Tuning a minibinder against a nucleotidyltransferase domain

The starting design is a 90-residue minibinder that rests its first and third helices against a largely helical surface of its target, a polymerase beta nucleotidyltransferase domain-containing protein. Every structure and binding outcome here comes from computation, not experiment.

Target sequence: MIEEVVEELKLYPWIIAVYLFGSQATGKAKPYSDYDICVITEPKITKAQRREILSFSSRKIDISIFWDLPIYIRFRVLSEGKPLFVRDEKKLHRIKARAFKEYWDFKPLLERHLKRVLSNV

Starting binder: SESQMEKLFRVMPTLGKLWDEVMAVDPKDKKATAKKKKEVQALADTLKDIVDREGEVDKDELKDFRDVAAVGKKRIDQLFYVIKVYEALQ

A model of the two together, with the target as the first chain:
């Protein structure tokens, strides 16, 4: 089912990688769970290219574009997801480096945690 | 074989999970604190081994490698600091 979608996505040279994520990737899927597929494209794609990727969505397959996802979700795709296809490992490495740096910049300040811990006196 | 860059990238989700676990520890639980301290030290050692071999990283990836490694080191140092605070409360 998803294998056919991945084979079609491989035909687009501006797609860098395709990931399975969500419950199907973490082993928490229920019998009726959808497949969450994240398509990692070149950073800038046209509206037509975007529409073409999203047209692969179906009742059981949810297609997301990596750059449309919030920072926290991008981190989870790369951390908990499974790569189904990688066209360019060097480009993927650059994308991962950016995503990991952005994720840690997003995290709340350590001082707020410690204030909470110390206020529990 | 897995590149140094790929090894470094595997540190990031491990650190993220460990971070959340440390923040969730009861600050007065001595056993949990000691267990997490060992886990943070193991990750610190892993990161050090990866960084010590930065010479194996392709030149065009070296800046990204160093940037991500610095993030990892900073957050590991912060985890040790949190653990020190927990130990002081015990």
């Amino acid at each position: 089912m998803i294998e056919e979608v991945v084979e079609e996505l491989k035909l687009y040279p501006w797609i860098i990688a395709v990931y399975l994520f969500g419950s199907q990737a973490t082993g928490k899927a229920k019998p009726y769970s959808d497949y969450d597929i994240c398509v990692i494209t070149e950073p800038k794609i046209t509206k037509a290219q975007r529409r073409e990727i999203l047209s692969f969505s179906s009742r059981k397959i949810d297609i997301s574009i990596f750059w449309d996802l919030p920072i926290y979700i991008r981190f989870r795709v790369l951390s908990e997801g499974k790569p189904l296809f990688v066209r360019d490992e060097k480009k993927l490495h650059r994308i991962k480096a950016r995503a990991f740096k952005e994720y840690w910049d997003f995290k709340p300040l350590l001082e707020r945690h410690l204030k909470r811990v110390l206020s529990n006196v | 074989s897995e590149s140094q860059m790929e090894k470094l990238f595997r540190v990031m989700p491990t650190l993220g999970k460990l971070w959340d676990e440390v923040m969730a520890v009861d600050p007065k639980d001595k056993k949990a604190t000691a267990k997490k301290k060992k886990e943070v030290q193991a990750l610190a050692d892993t990161l050090k081994d990866i960084v010590d071999r930065e010479g194996e990283v392709d030149k065009d990836e070296l800046k990204d490698f160093r940037d991500v490694a610095a993030v990892g080191k900073k957050r590991i140092d912060q985890l040790f600091y949190v653990i020190k605070v927990y130990e002081a409360l015990q």

On binder helix 1, F9 and M12 meet target F100, W19 lies against target W104, K107 and L110, and D20 forms a salt bridge with target K107. Acidic binder residues around the start of helix 3 pair with target K90 and K101. The middle of that helix passes target W104, and its far end covers target L114, V117 and L118.

Does W19K/E61N raise predicted binding? It doesn't; it lowers it sharply. The lysine touches target F106 instead of W104, K107 and L110, and the neighboring binder D20 loses its salt bridge. On helix 3, the shorter asparagine gives up the glutamate's hydrogen bond to target H93. Either substitution could be costly, and this trial cannot separate them.

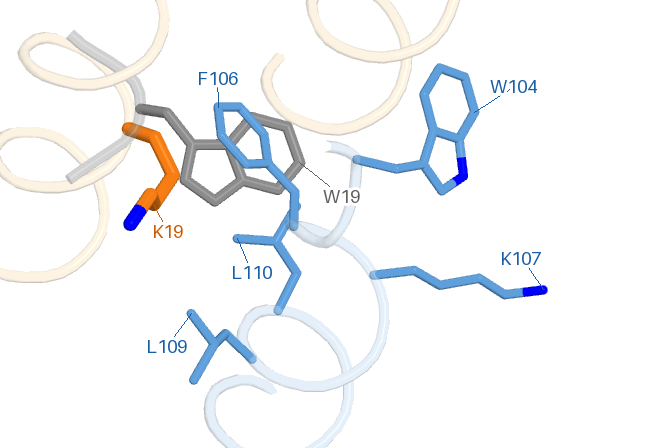
W19K beside target W104, F106, K107, L109 and L110, with the old side chain gray, the new one orange and target residues blue. In every panel, a dashed line is a polar contact in that particular model; some don't hold up in repeat predictions, and the text doesn't count them.

If the binder carried V68K, would its modelled binding get stronger? No, it would weaken greatly. The valine on helix 3 sits against the small target A97, and with lysine there the binder cannot be placed reliably. A long, positive side chain probably fits poorly in this spot, close to target K101.

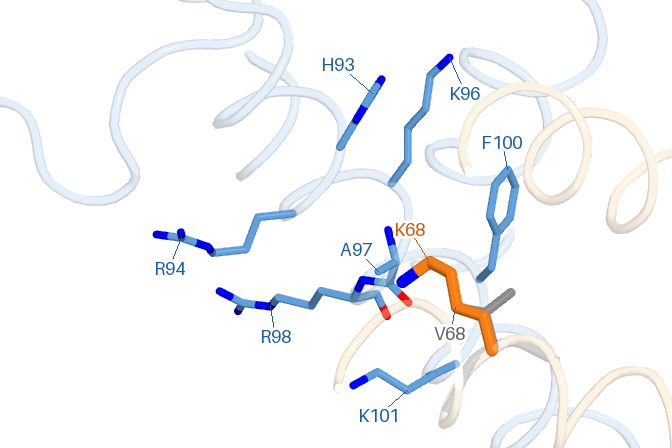
V68K, overlaid on the earlier design's pose, near target A97, F100 and K101.

Is G16A good or bad for predicted binding? Good, and this variant becomes the best design so far. Glycine on helix 1 only grazes target W104, whereas alanine reaches target F75 and Y103. Elsewhere, binder L89 gains target V121 and binder W19 loses target K107. The added methyl group likely fills space beside the aromatic rings, and it may also steady the helix.

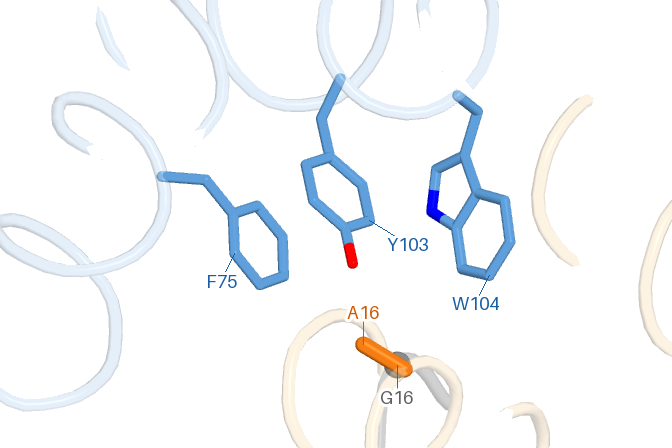
G16A among target F75, Y103 and W104.

With A16 carried forward, which way does the computed affinity move with W19F? Downward. Phenylalanine keeps the tryptophan's contacts with target W104 and L110 and even adds K107, so the contacts alone do not explain the decline.

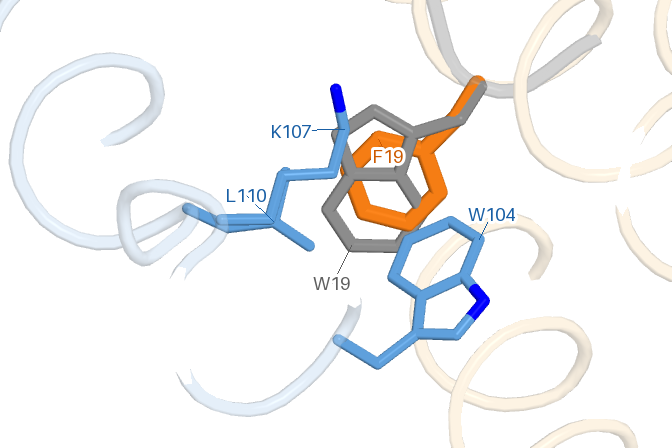
W19F beside target W104, K107 and L110.

Does W19Y raise the expected binding? It doesn't; binding is flat, and W19 stays. Tyrosine keeps target W104 but loses L110, yet holds up where phenylalanine does not. Tryptophan and tyrosine both combine an aromatic ring with a polar group, which may suit this site, although neither shows a hydrogen bond to the target.

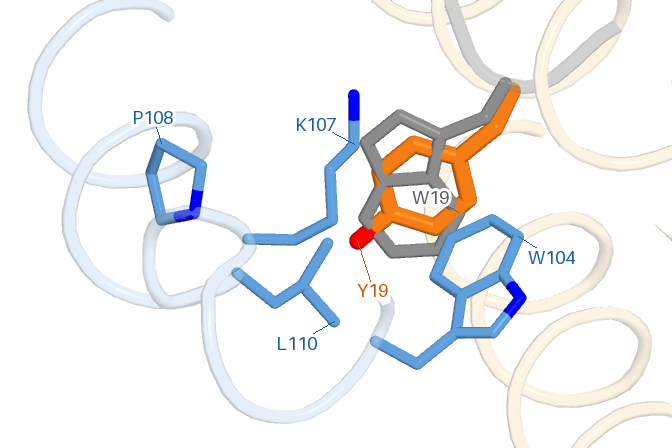
W19Y beside target W104, K107, P108 and L110.

Would predicted binding get stronger with F9M/L89F? No, it would become much weaker. Methionine at binder position 9 keeps target K96, A97 and F100 but loses H93. At the end of helix 3, the new phenylalanine adds target V117 to L118 and V121, while binder M12 and W19 pick up target W104 and K107, respectively. Losing the rigid ring at 9 may outweigh these gains, but the bulk at 89 could also be responsible.

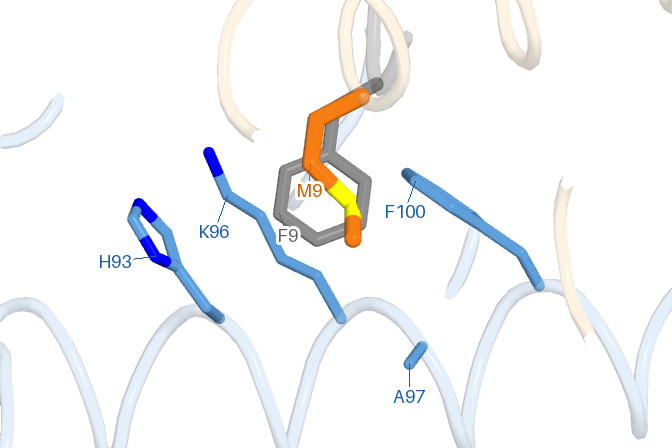
F9M against target H93, K96, A97 and F100.

Good or bad for modelled binding: F9A/A16G? Very bad, and no dependable arrangement of the complex emerges. A16G removes the methyl group already seen to help beside target F75 and Y103, while F9A removes the ring lying along target H93, K96, A97 and F100. The drop exceeds the earlier gain at position 16, which suggests that losing F9 hurts too.

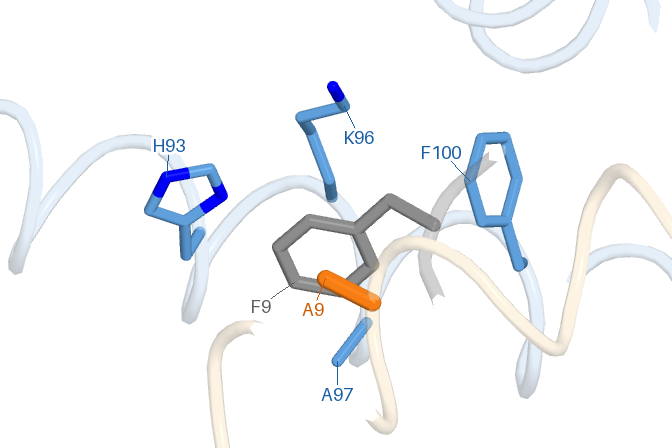
F9A with target H93, K96, A97 and F100.

Where does R75M take the predicted affinity? Downward. Methionine at this helix 3 position still touches target W104, but it cannot donate the hydrogen bond that arginine makes to that residue's backbone. Since the substitution comes alone, the lost bond is a plausible cause.

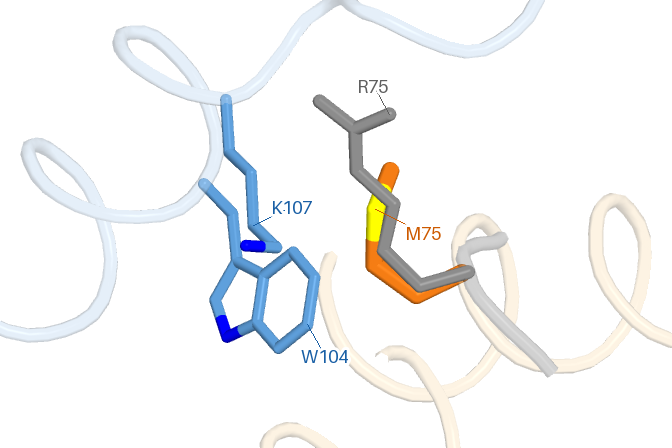
R75M near target W104 and K107.

Does D20Q/V71F improve computed binding? It doesn't; it lowers it a great deal. Neutral glutamine loses the salt bridge to target K107 and only brushes Y103, while binder A16 loses its own contact with that tyrosine. On helix 3, phenylalanine meets target W104 as valine did, adding bulk but no new partner. Lost charge pairing, crowding or both could be at work.

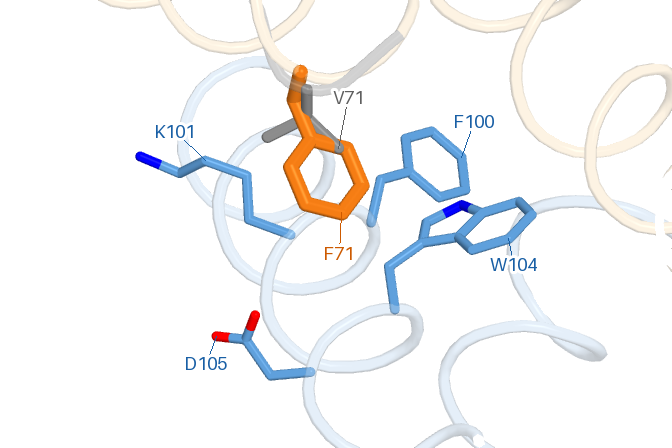
V71F among target F100, K101, W104 and D105.

If the binder carried M12L, would it be expected to bind more tightly? No, binding would weaken instead. Leucine on helix 1 keeps target F100 and adds W104, so no lost contact accounts for the result. Perhaps the flexible, unbranched methionine settles against these rings more easily.

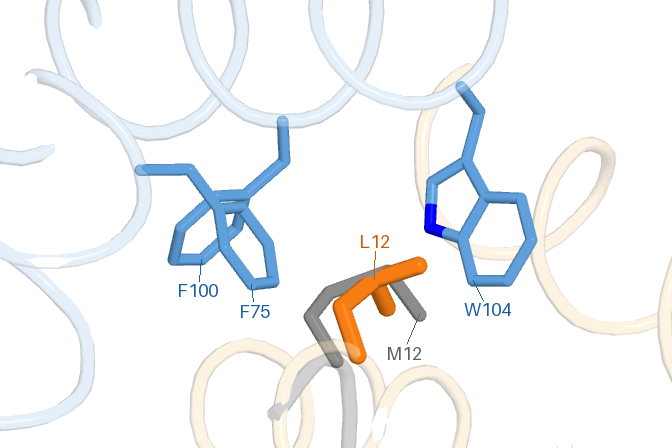
M12L near target F75, F100 and W104.

Is D20I/P27L good or bad for predicted binding? Bad. Isoleucine gives up the salt bridge to target K107 and finds no lasting partner. In the loop after helix 1, leucine touches target V117 just as proline did. The missing charge pair is the visible change, though replacing proline may also loosen the loop.

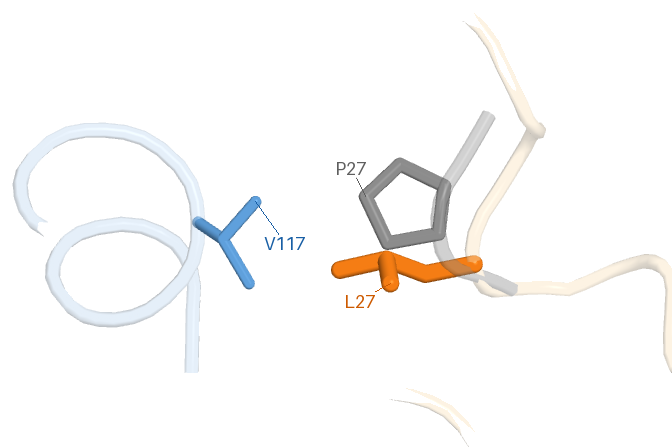
P27L next to target V117.

Which direction does the modelled affinity move with F9W/D67G? Steeply downward. Tryptophan keeps target K96 but trades H93, A97 and F100 for F75 and L78. Glycine on helix 3 drops the salt bridge to target K101, which binder D64 takes over, and binder V68 and W19 gain target F100 and K107, respectively. The larger ring may not fit the original site, and glycine may weaken the helix, but their effects cannot be told apart.

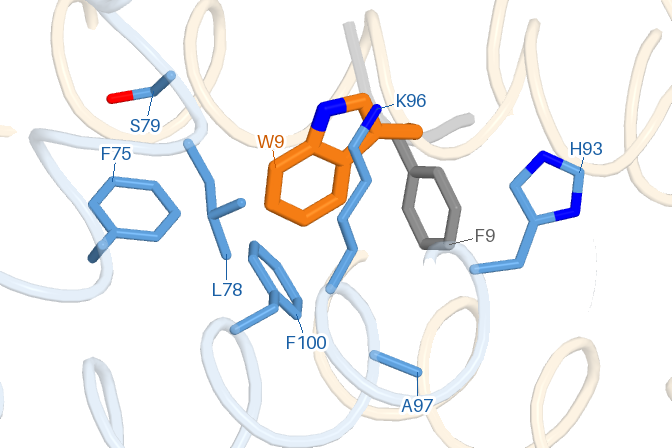
F9W among target F75, L78, H93, K96, A97 and F100.

Does Y81F/V85I raise predicted binding? It does, and both substitutions join A16 in the best design so far. Late in helix 3, phenylalanine keeps the tyrosine's contact with target L114. Isoleucine only skims target L114 and L118, where valine rested against L114. The contacts offer no clear explanation, though shedding a hydroxyl and adding a carbon may together suit this leucine-rich stretch.

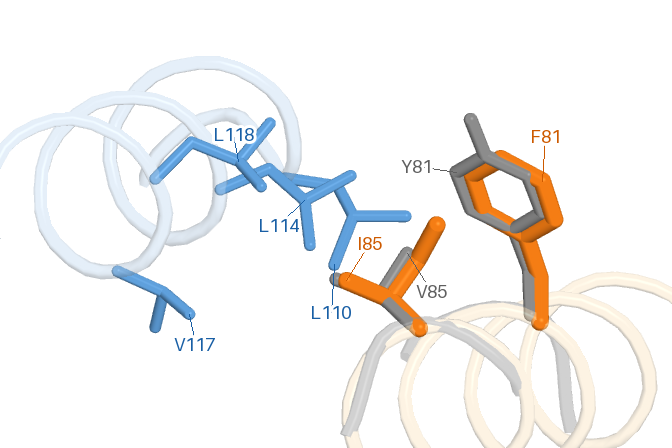
Y81F/V85I facing target L110, L114, V117 and L118.

If this design also carried A16Q/V82A, would its computed binding get stronger? Yes, it would, making this the best design so far. Glutamine keeps target F75 and Y103, reaches W104 and forms a hydrogen bond to Y103. On helix 3, the smaller alanine touches target L114 in place of L110. Binder M12, W19 and V71 gain target F75, K107 and K101, respectively, while binder D20 and D67 lose their salt bridges and D58 sits less snugly against target K90. A closer fit around the aromatic rings may outweigh those losses, but the credit belongs to the pair.

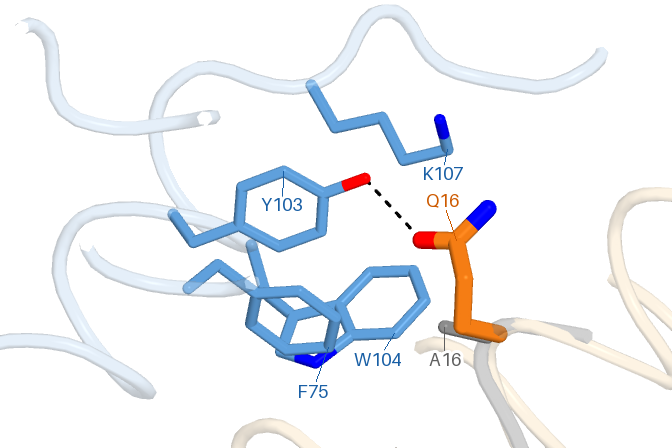
A16Q among target F75, Y103, W104 and K107.

Good or bad for expected binding: M12W/K74T? Very bad, with no trustworthy placement of the binder. In the best design so far, M12 nestles against target F75 and F100, whereas K74 on helix 3 hardly reaches target L109. Crowding by tryptophan is a reasonable guess, but threonine, which favors helices less than lysine, could contribute.

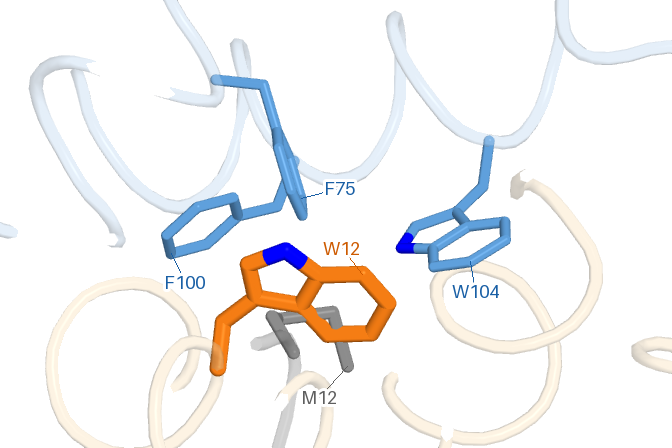
M12W, overlaid on the earlier design's pose, with target F75, F100 and W104.

Which way does the predicted affinity go with D58T/F81V? Far downward, and how the binder sits becomes uncertain. Threonine removes the loop charge that pairs with target K90, and valine replaces the ring that meets target L114. The pair may loosen both ends of the interface at once, though neither substitution is tested alone.

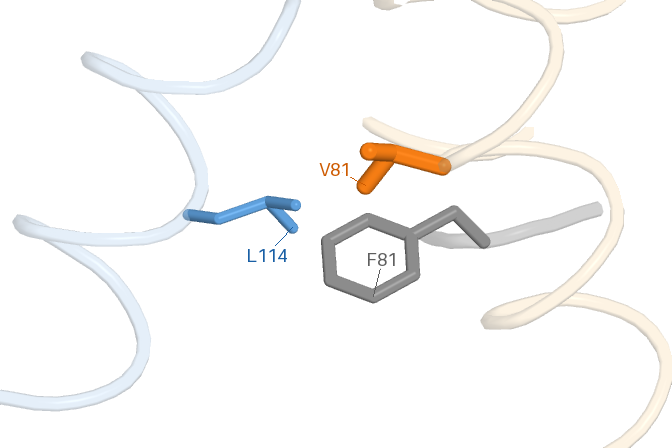
F81V, overlaid on the earlier design's pose, beside target L114.

The best design overall differs from the start by G16Q/Y81F/V82A/V85I. It is predicted to bind far better, and its interface is modelled with confidence.

Final binder: SESQMEKLFRVMPTLQKLWDEVMAVDPKDKKATAKKKKEVQALADTLKDIVDREGEVDKDELKDFRDVAAVGKKRIDQLFFAIKIYEALQ

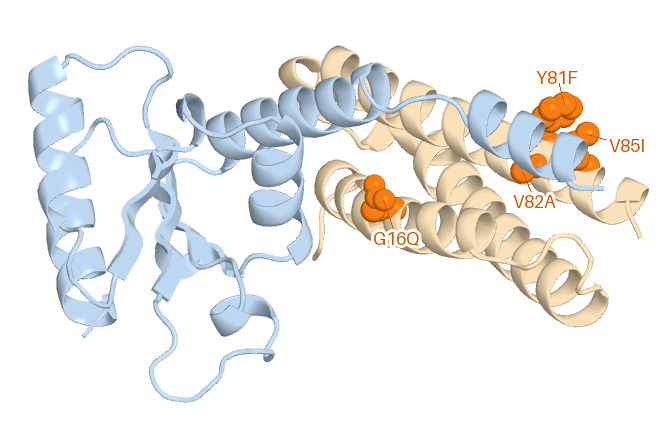
The whole final complex, with the target pale blue, the binder pale orange and the side chains that differ from the start as orange spheres.

The predictions favor a binder that fits closely around target F75, F100, Y103 and W104. On binder helix 1, that means phenylalanine at 9, methionine at 12 and tryptophan or tyrosine at 19, although position 9 is only ever changed alongside another. At 16, alanine does better than glycine, and a hydrogen-bonding glutamine does better still when paired with alanine at 82.

On binder helix 3, the predictions favor arginine at 75, which in the final model bonds to the backbone of target W104, K107 and P108. They also favor nonpolar side chains at 81, 82, 85 and 89, facing target L114, L118 and V121. Acidic binder residues at 58, 60 and 61 remain beside target K90 and H93, whereas the salt bridges from binder D20 and D67 can be lost in a design that improves overall.

The changes to avoid are lysine at binder position 68, leucine at 12, phenylalanine at 19 and methionine at 75. Larger rings at 9, 12, 71 and 89 are also suspect, each having appeared in a pair that fares much worse. Touching more target residues does not by itself improve predicted binding; the shape and chemistry of each side chain appear to matter more.